Minibinder design against a Paracoccus YbgC/FadM family acyl-CoA thioesterase

This thioesterase site offers the edge of a β-strand, whose backbone needs hydrogen-bond partners and whose side chains mix charged, polar and hydrophobic groups. A binder has to pair with that backbone while accommodating the chemistry on either side.

Target sequence: MHLKPPPQDGHGFTQTYRIYYADTDAGGIVYHSKYLEFAERSRSELLRHVGYPLVSPNGEQFVARNADIAWQRPACLDDLIACTSSVISIRGASVRIRHVFRKENQVLVRIEIELAHINKSMKPARIPPALVEAFLPYLEPGTPG

Starting binder, 63 residues: MPNYYMTFRNAPTPEEAEKEMKKLVKEIRKKFPPKDYKLVAKIEPMRFLGRKYYAVIVYVERR

Predicted complex (target, then binder):
């Protein structure tokens, strides 16, 4: 298992998405809700990238506690967009993640989402130390952990 | 300022969801004045690990 270093010109993990018909509304632009789905997929690919299992054997998982989403520019059919995910902060049982969607150099959508780590009894569970360490390369500079 | 903005918060009961919605609408109107933005707020019942919760959603769109 090997962690990749963060990109040289930024702190984040990037996943690209091609926009298909199924992603667009009648007006030809990507559904606003689609960006939350893409962000979730990007978080899953980040976990895969760092070698952390998506299915926890002890029933622990991350759940969205709150989010803020700003749609600045739309994406359209056949666009190739990039979602860069970075860690704003890590607490004992929660993590705050930023997802920035871009087409080339233009920001399309910004998401900040707080994820609570919980056990099978729905109570806060400490994020495993190995996972905290795996997130550190993606921690934004100047942001308290 | 974006053309569209959404925020959501989870609440465990309908009563807490109503309180959170009122608080969140007040907060959002400060950042997104009614003169410039249309606002929609709603509470969506959701299921999570077999348990029910309520998503408080506030959405604004530039006029």

All structures and binding effects here are a model's predictions, presumably reasonable but never measured. Initially, the binder's first strand paired with the target from Arg65 to Trp71, while a second patch, around binder residues 48 to 51, met target Val63 and Met122. Every mutation was in the binder, and each mutant was compared with the parent sequence, the best design up to that point.

(1) Pro2→Val changed an N-terminal loop residue resting against target Ala70. What it did, basically, was leave predicted binding as it was, so proline stayed. Valine also touched Ala70, suggesting that either small nonpolar residue served, although binder Met6 stopped packing against target Ile69.

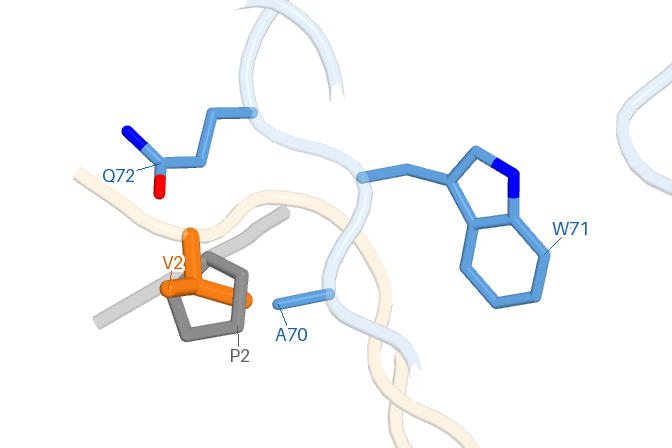
Pro2→Val, with the old side chain gray, the new one orange, and target Ala70, Trp71 and Gln72 blue. Here and below, any dashes link polar atoms that lie close in one sampled model; the description keeps to bonds found in a majority of the models.

(2) Asn10→Ile replaced a first-strand residue hydrogen-bonded to the backbones of target Ala64 and Arg65. Swapped into the parent sequence, it boosted predicted binding and was kept. The Arg65 bond survived, while the Ala64 bond and binder Met6's packing against target Ile69 disappeared. Isoleucine's preference for strands may have steadied the pairing.

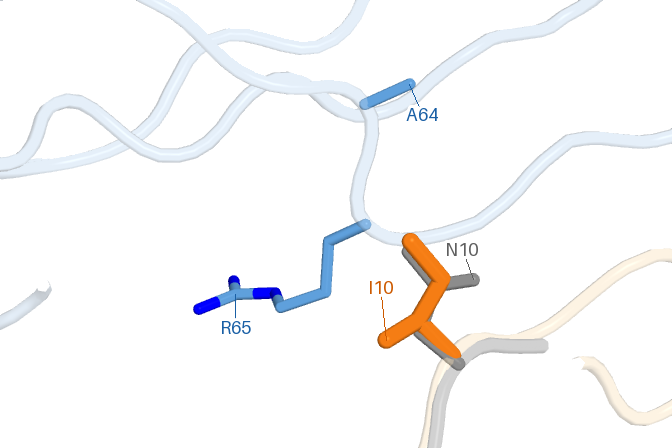
Asn10→Ile beside target Ala64 and Arg65.

(3) Pro2→His altered the loop contact with target Ala70. The binder bearing it was predicted to engage less tightly than the parent sequence. Histidine touched target Ala70 and Gln72, and binder Thr7 gained packing against target Asp68. However, binder Asn3 lost its backbone bond to target Trp71, which may have outweighed those additions.

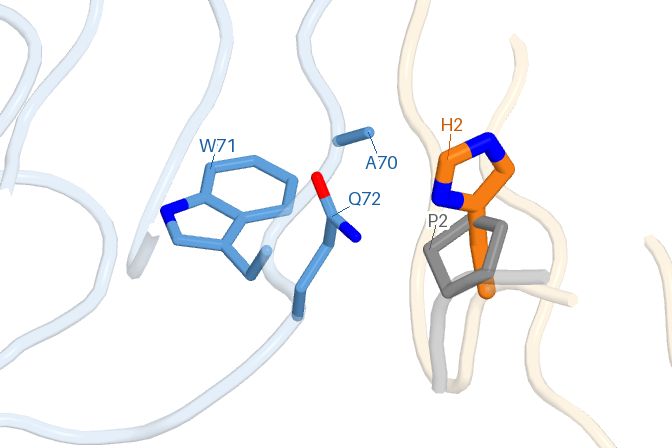
Pro2→His beside target Ala70, Trp71 and Gln72.

(4) Met6→Val shortened a first-strand residue that paired with target Ile69 and leaned on Trp71. The mutant probably bound worse, according to the model. Both contacts persisted, but a short, branched side chain may have fitted the tryptophan less closely than flexible methionine.

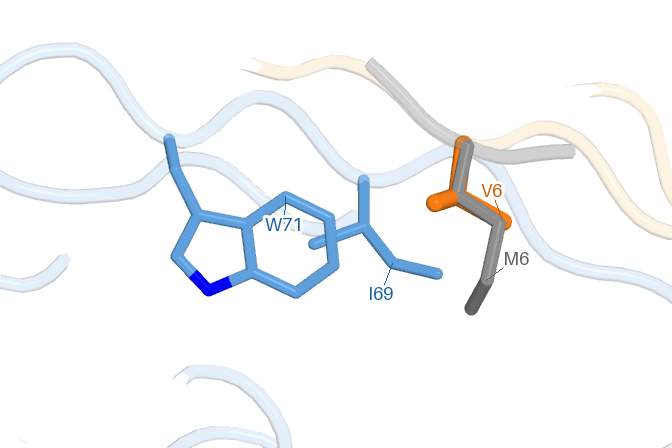
Met6→Val beside target Ile69 and Trp71.

(5) Phe8→Leu/Leu49→Arg changed both patches. First-strand Phe8 had touched target Asn66 and Ala67, and loop residue Leu49 had touched Gln61 and Met122. The mutant was predicted to bind better and became the parent sequence. Leu8 retained only the backbone bond to Ala67, and Arg49 only the Met122 contact. These contacts did not explain the gain, and neither mutation was tested alone.

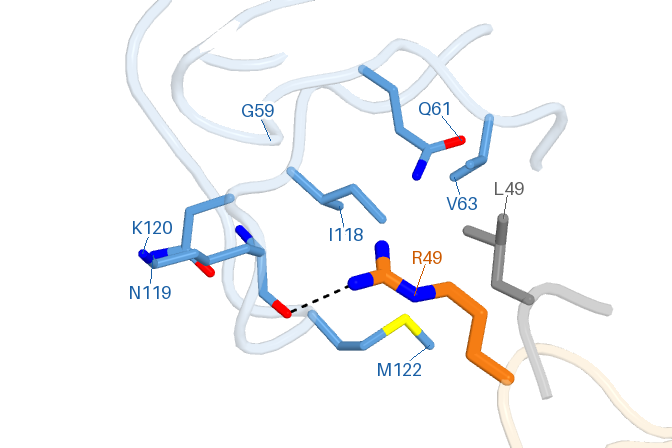
Leu49→Arg among target Gln61, Val63, Ile118 and Met122.

(6) Tyr5→Lys/Arg49→Leu replaced a first-strand ring lying on target Ile69 and Ala70 and reverted the loop residue touching Met122. What the pair did was sharply reduce predicted binding. Leu49 still met Met122, while Lys5 traded the ring's packing for a salt bridge to target Asp68. That may have been a poor exchange, though the reversion could also have contributed.

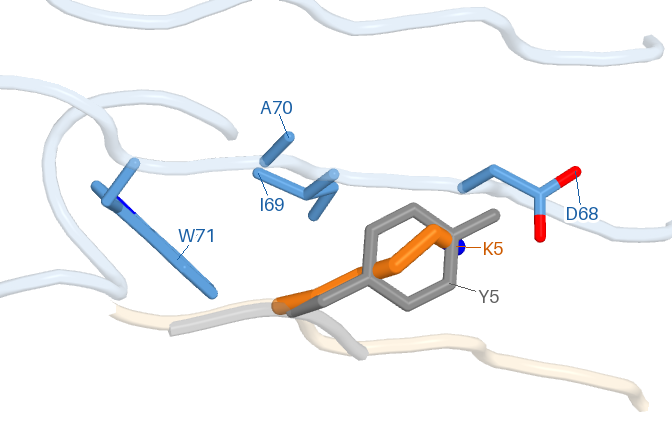
Tyr5→Lys beside target Asp68, Ile69, Ala70 and Trp71.

(7) Asn3→Asp put a charge on a first-strand residue whose backbone paired with target Trp71. Introduced into the parent sequence, it impaired modelled binding. The backbone bond remained, so the contacts offered no explanation, but partly desolvating a carboxylate may have been costly.

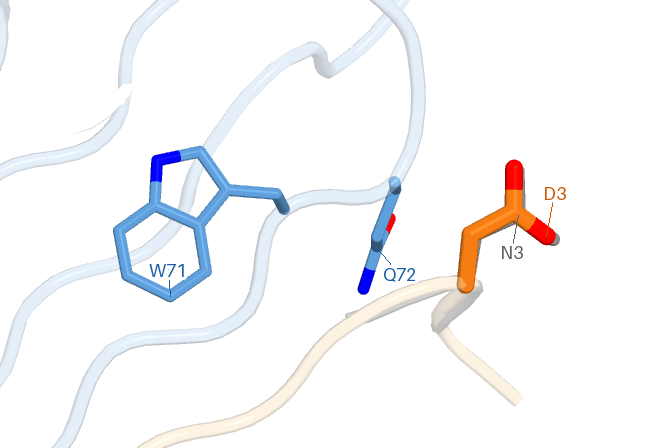
Asn3→Asp beside target Trp71 and Gln72.

(8) Tyr4→Trp/Arg51→Val enlarged a first-strand ring touching target His32 and Trp71, and replaced a third-strand arginine that bonded to the target's Ser121 backbone and lay against Met122. The binder bearing both was predicted to engage far less tightly. Trp4 preserved tyrosine's contacts, but Val51 made no lasting ones, and binder Tyr53 left Met122. This suggested damage to the second patch, without clearing Trp4.

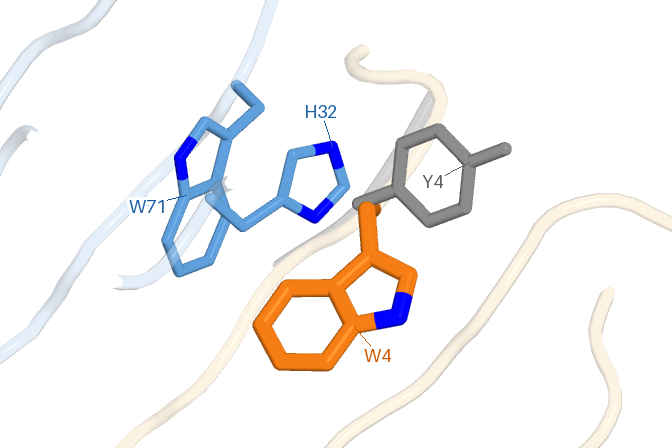
Tyr4→Trp beside target His32 and Trp71.

(9) Tyr5→Asn exchanged the ring on target Ile69 and Ala70 for a small amide. The mutant probably bound far worse, as modelled. It could not be placed reliably, leaving its contacts unknown, but the result suggested that the ring helped anchor the strand.

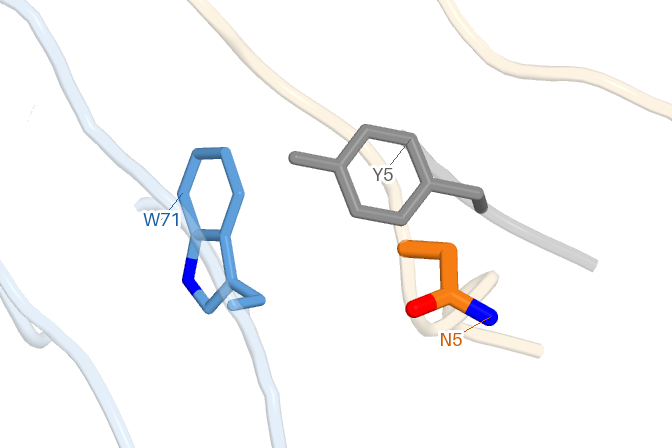
Tyr5→Asn near target Trp71, with the old binder overlaid on the new pose.

(10) Arg51→Met/Tyr53→Ala changed two third-strand residues touching target Met122, the arginine also bonding to Ser121. The mutant was predicted to bind worse. Neither replacement held a steady contact, binder Phe48 lost Met122, and binder Ile10 lost its backbone bond to target Arg65. The cluster around Met122 may therefore have helped seat the first strand too.

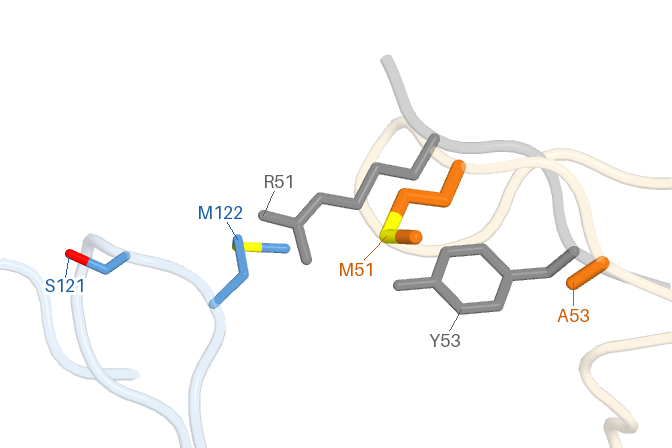
Arg51→Met/Tyr53→Ala beside target Ser121 and Met122.

(11) Met6→His/Leu8→Val changed first-strand residues paired with target Ile69 and Ala67, respectively, with methionine also touching Trp71. What these mutations did, basically, was greatly reduce predicted binding. No dependable pose emerged. A polar ring at position 6, branching near the backbone at position 8, or both could have been responsible.

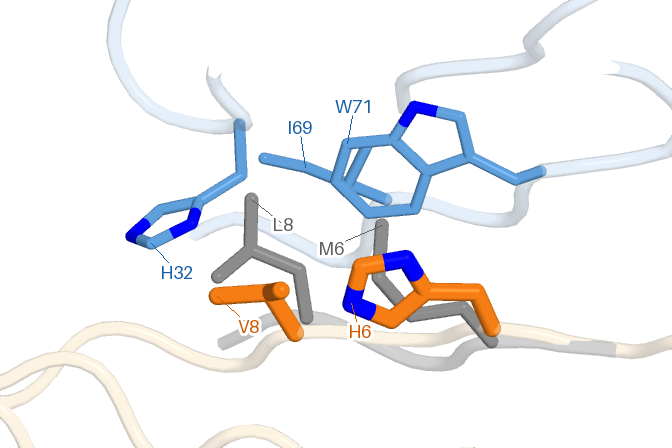
Met6→His/Leu8→Val near target His32, Ile69 and Trp71, with the old binder overlaid on the new pose.

(12) Met6→Arg/Arg49→Phe put a charge at the strand position touching target Trp71 and a ring at the loop position touching Met122. Swapped into the parent sequence, the pair severely impaired computed binding. The binder's placement was too uncertain to reveal contacts or implicate either mutation.

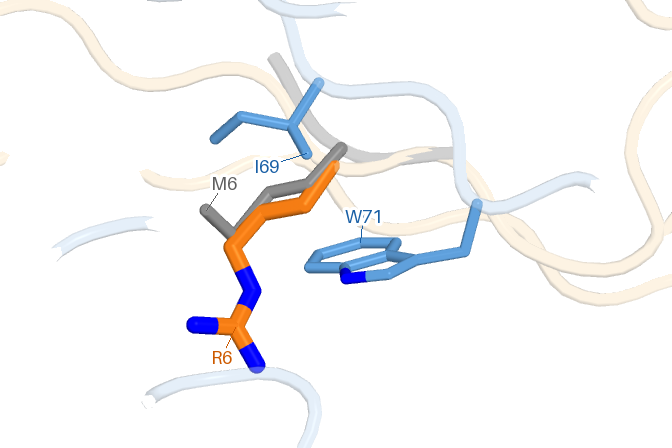
Met6→Arg from the double mutant, beside target Ile69 and Trp71.

(13) Met6→Arg alone changed the residue paired with target Ile69 and resting on Trp71. The binder bearing it was expected to engage far less tightly than the parent sequence. Arginine kept both contacts, while binder Tyr53 lost target Met122. This mutation thus sufficed for a large loss, perhaps by bringing charge into hydrophobic surroundings.

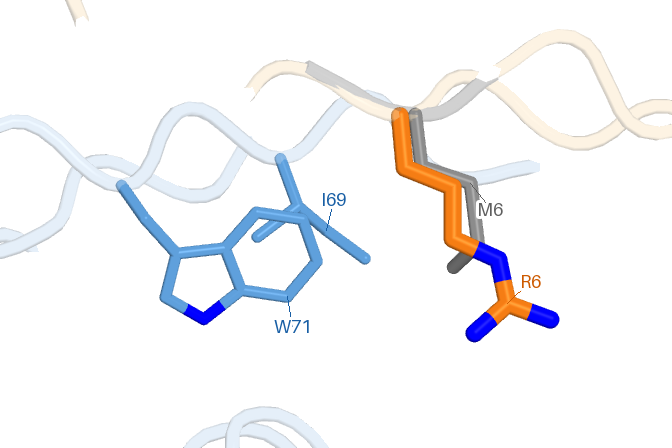
Met6→Arg beside target Ile69 and Trp71.

(14) Met6→Ile placed a similarly sized hydrophobic residue at the same Ile69 and Trp71 contacts on the target. By prediction, the mutant probably bound far worse. Its unchanged contacts did not explain this. Together with valine, it suggested that shape and flexibility mattered as well as hydrophobicity.

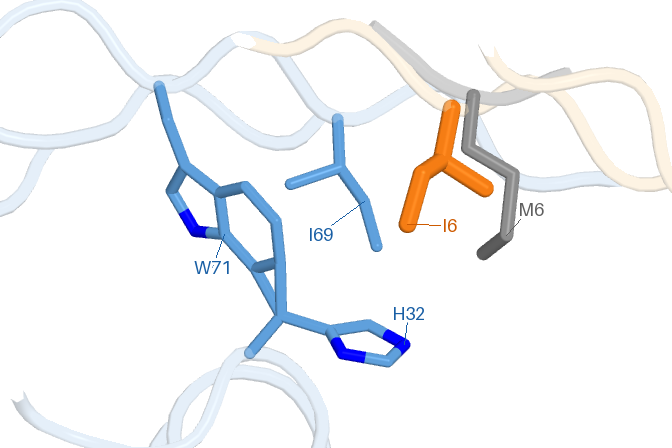
Met6→Ile beside target His32, Ile69 and Trp71.

(15) Tyr5→Trp/Ile10→Trp enlarged two first-strand residues, one touching target Ile69 and Ala70, the other pairing with and by now also resting against Arg65. The mutant was computed to bind worse. Those contacts persisted, Trp5 reached target Asp68, and binder Thr7 bonded to the target's Ala67 backbone, but binder Tyr53 lost Met122. The added bulk may have shifted the second patch.

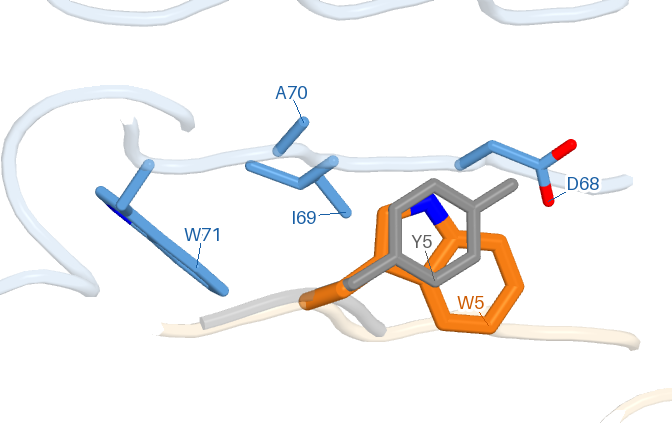
Tyr5→Trp beside target Asp68, Ile69, Ala70 and Trp71.

(16) Tyr5→Lys/Met6→Asn replaced first-strand neighbours that together covered target Ile69, Ala70 and Trp71. What this did was cut predicted binding steeply, leaving no trustworthy pose. Loss of nonpolar packing was a plausible cause, consistent with earlier mutants at both positions.

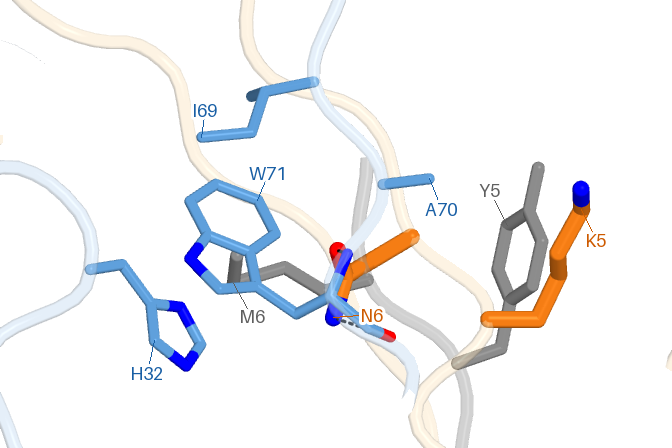
Tyr5→Lys/Met6→Asn near target His32, Ile69, Ala70 and Trp71, with the old binder overlaid on the new pose.

(17) Thr7→Ser removed a methyl group from a first-strand residue hydrogen-bonded to target Asp68. Swapped into the parent sequence, it boosted predicted binding and was kept. Serine made the same bond, so the contacts left the gain unexplained, though its hydroxyl may have oriented more freely.

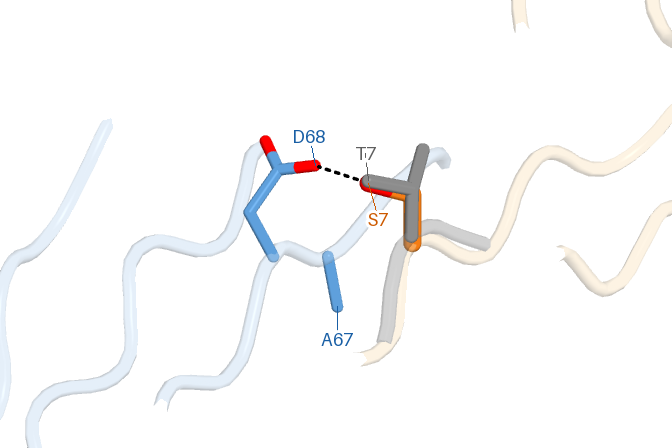
Thr7→Ser beside target Ala67 and Asp68.

The best design carried Thr7→Ser/Phe8→Leu/Asn10→Ile/Leu49→Arg. It was predicted to bind far better than the starting binder, with a confidently modelled interface.

Final sequence: MPNYYMSLRIAPTPEEAEKEMKKLVKEIRKKFPPKDYKLVAKIEPMRFRGRKYYAVIVYVERR

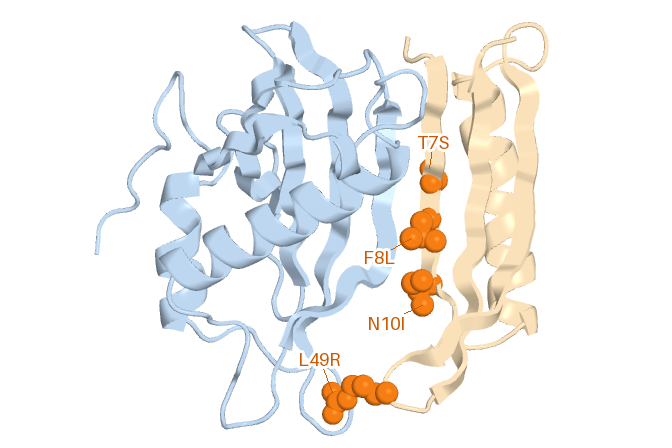
The final complex, with the target pale blue, the binder pale orange, and side chains differing from the start as orange spheres.

The predictions favored a binder strand paired with target Arg65 to Trp71 through the backbones of binder positions 3, 4, 6, 8 and 10. Its side chains placed Tyr4 against target His32 and Trp71, Tyr5 over Ile69 and Ala70, and flexible, nonpolar Met6 against Trp71. Target Asp68 was met by the binder's small Ser7 hydroxyl and a salt bridge from Arg9, which was never varied. Proline or valine suited position 2, neutral asparagine position 3, and isoleucine position 10, while Leu8 and Arg49 were supported only as a pair. Binder Phe48, Arg49, Arg51 and Tyr53 supplied long or aromatic side chains around target Met122.

The predictions disfavored histidine at position 2, aspartate at 3, loss of the ring at 5, and β-branched or positively charged residues at 6. Paired tryptophans at 5 and 10 also fared poorly, as did the double mutants that thinned the cluster around Met122. Extra contacts alone were no guide to better predicted binding.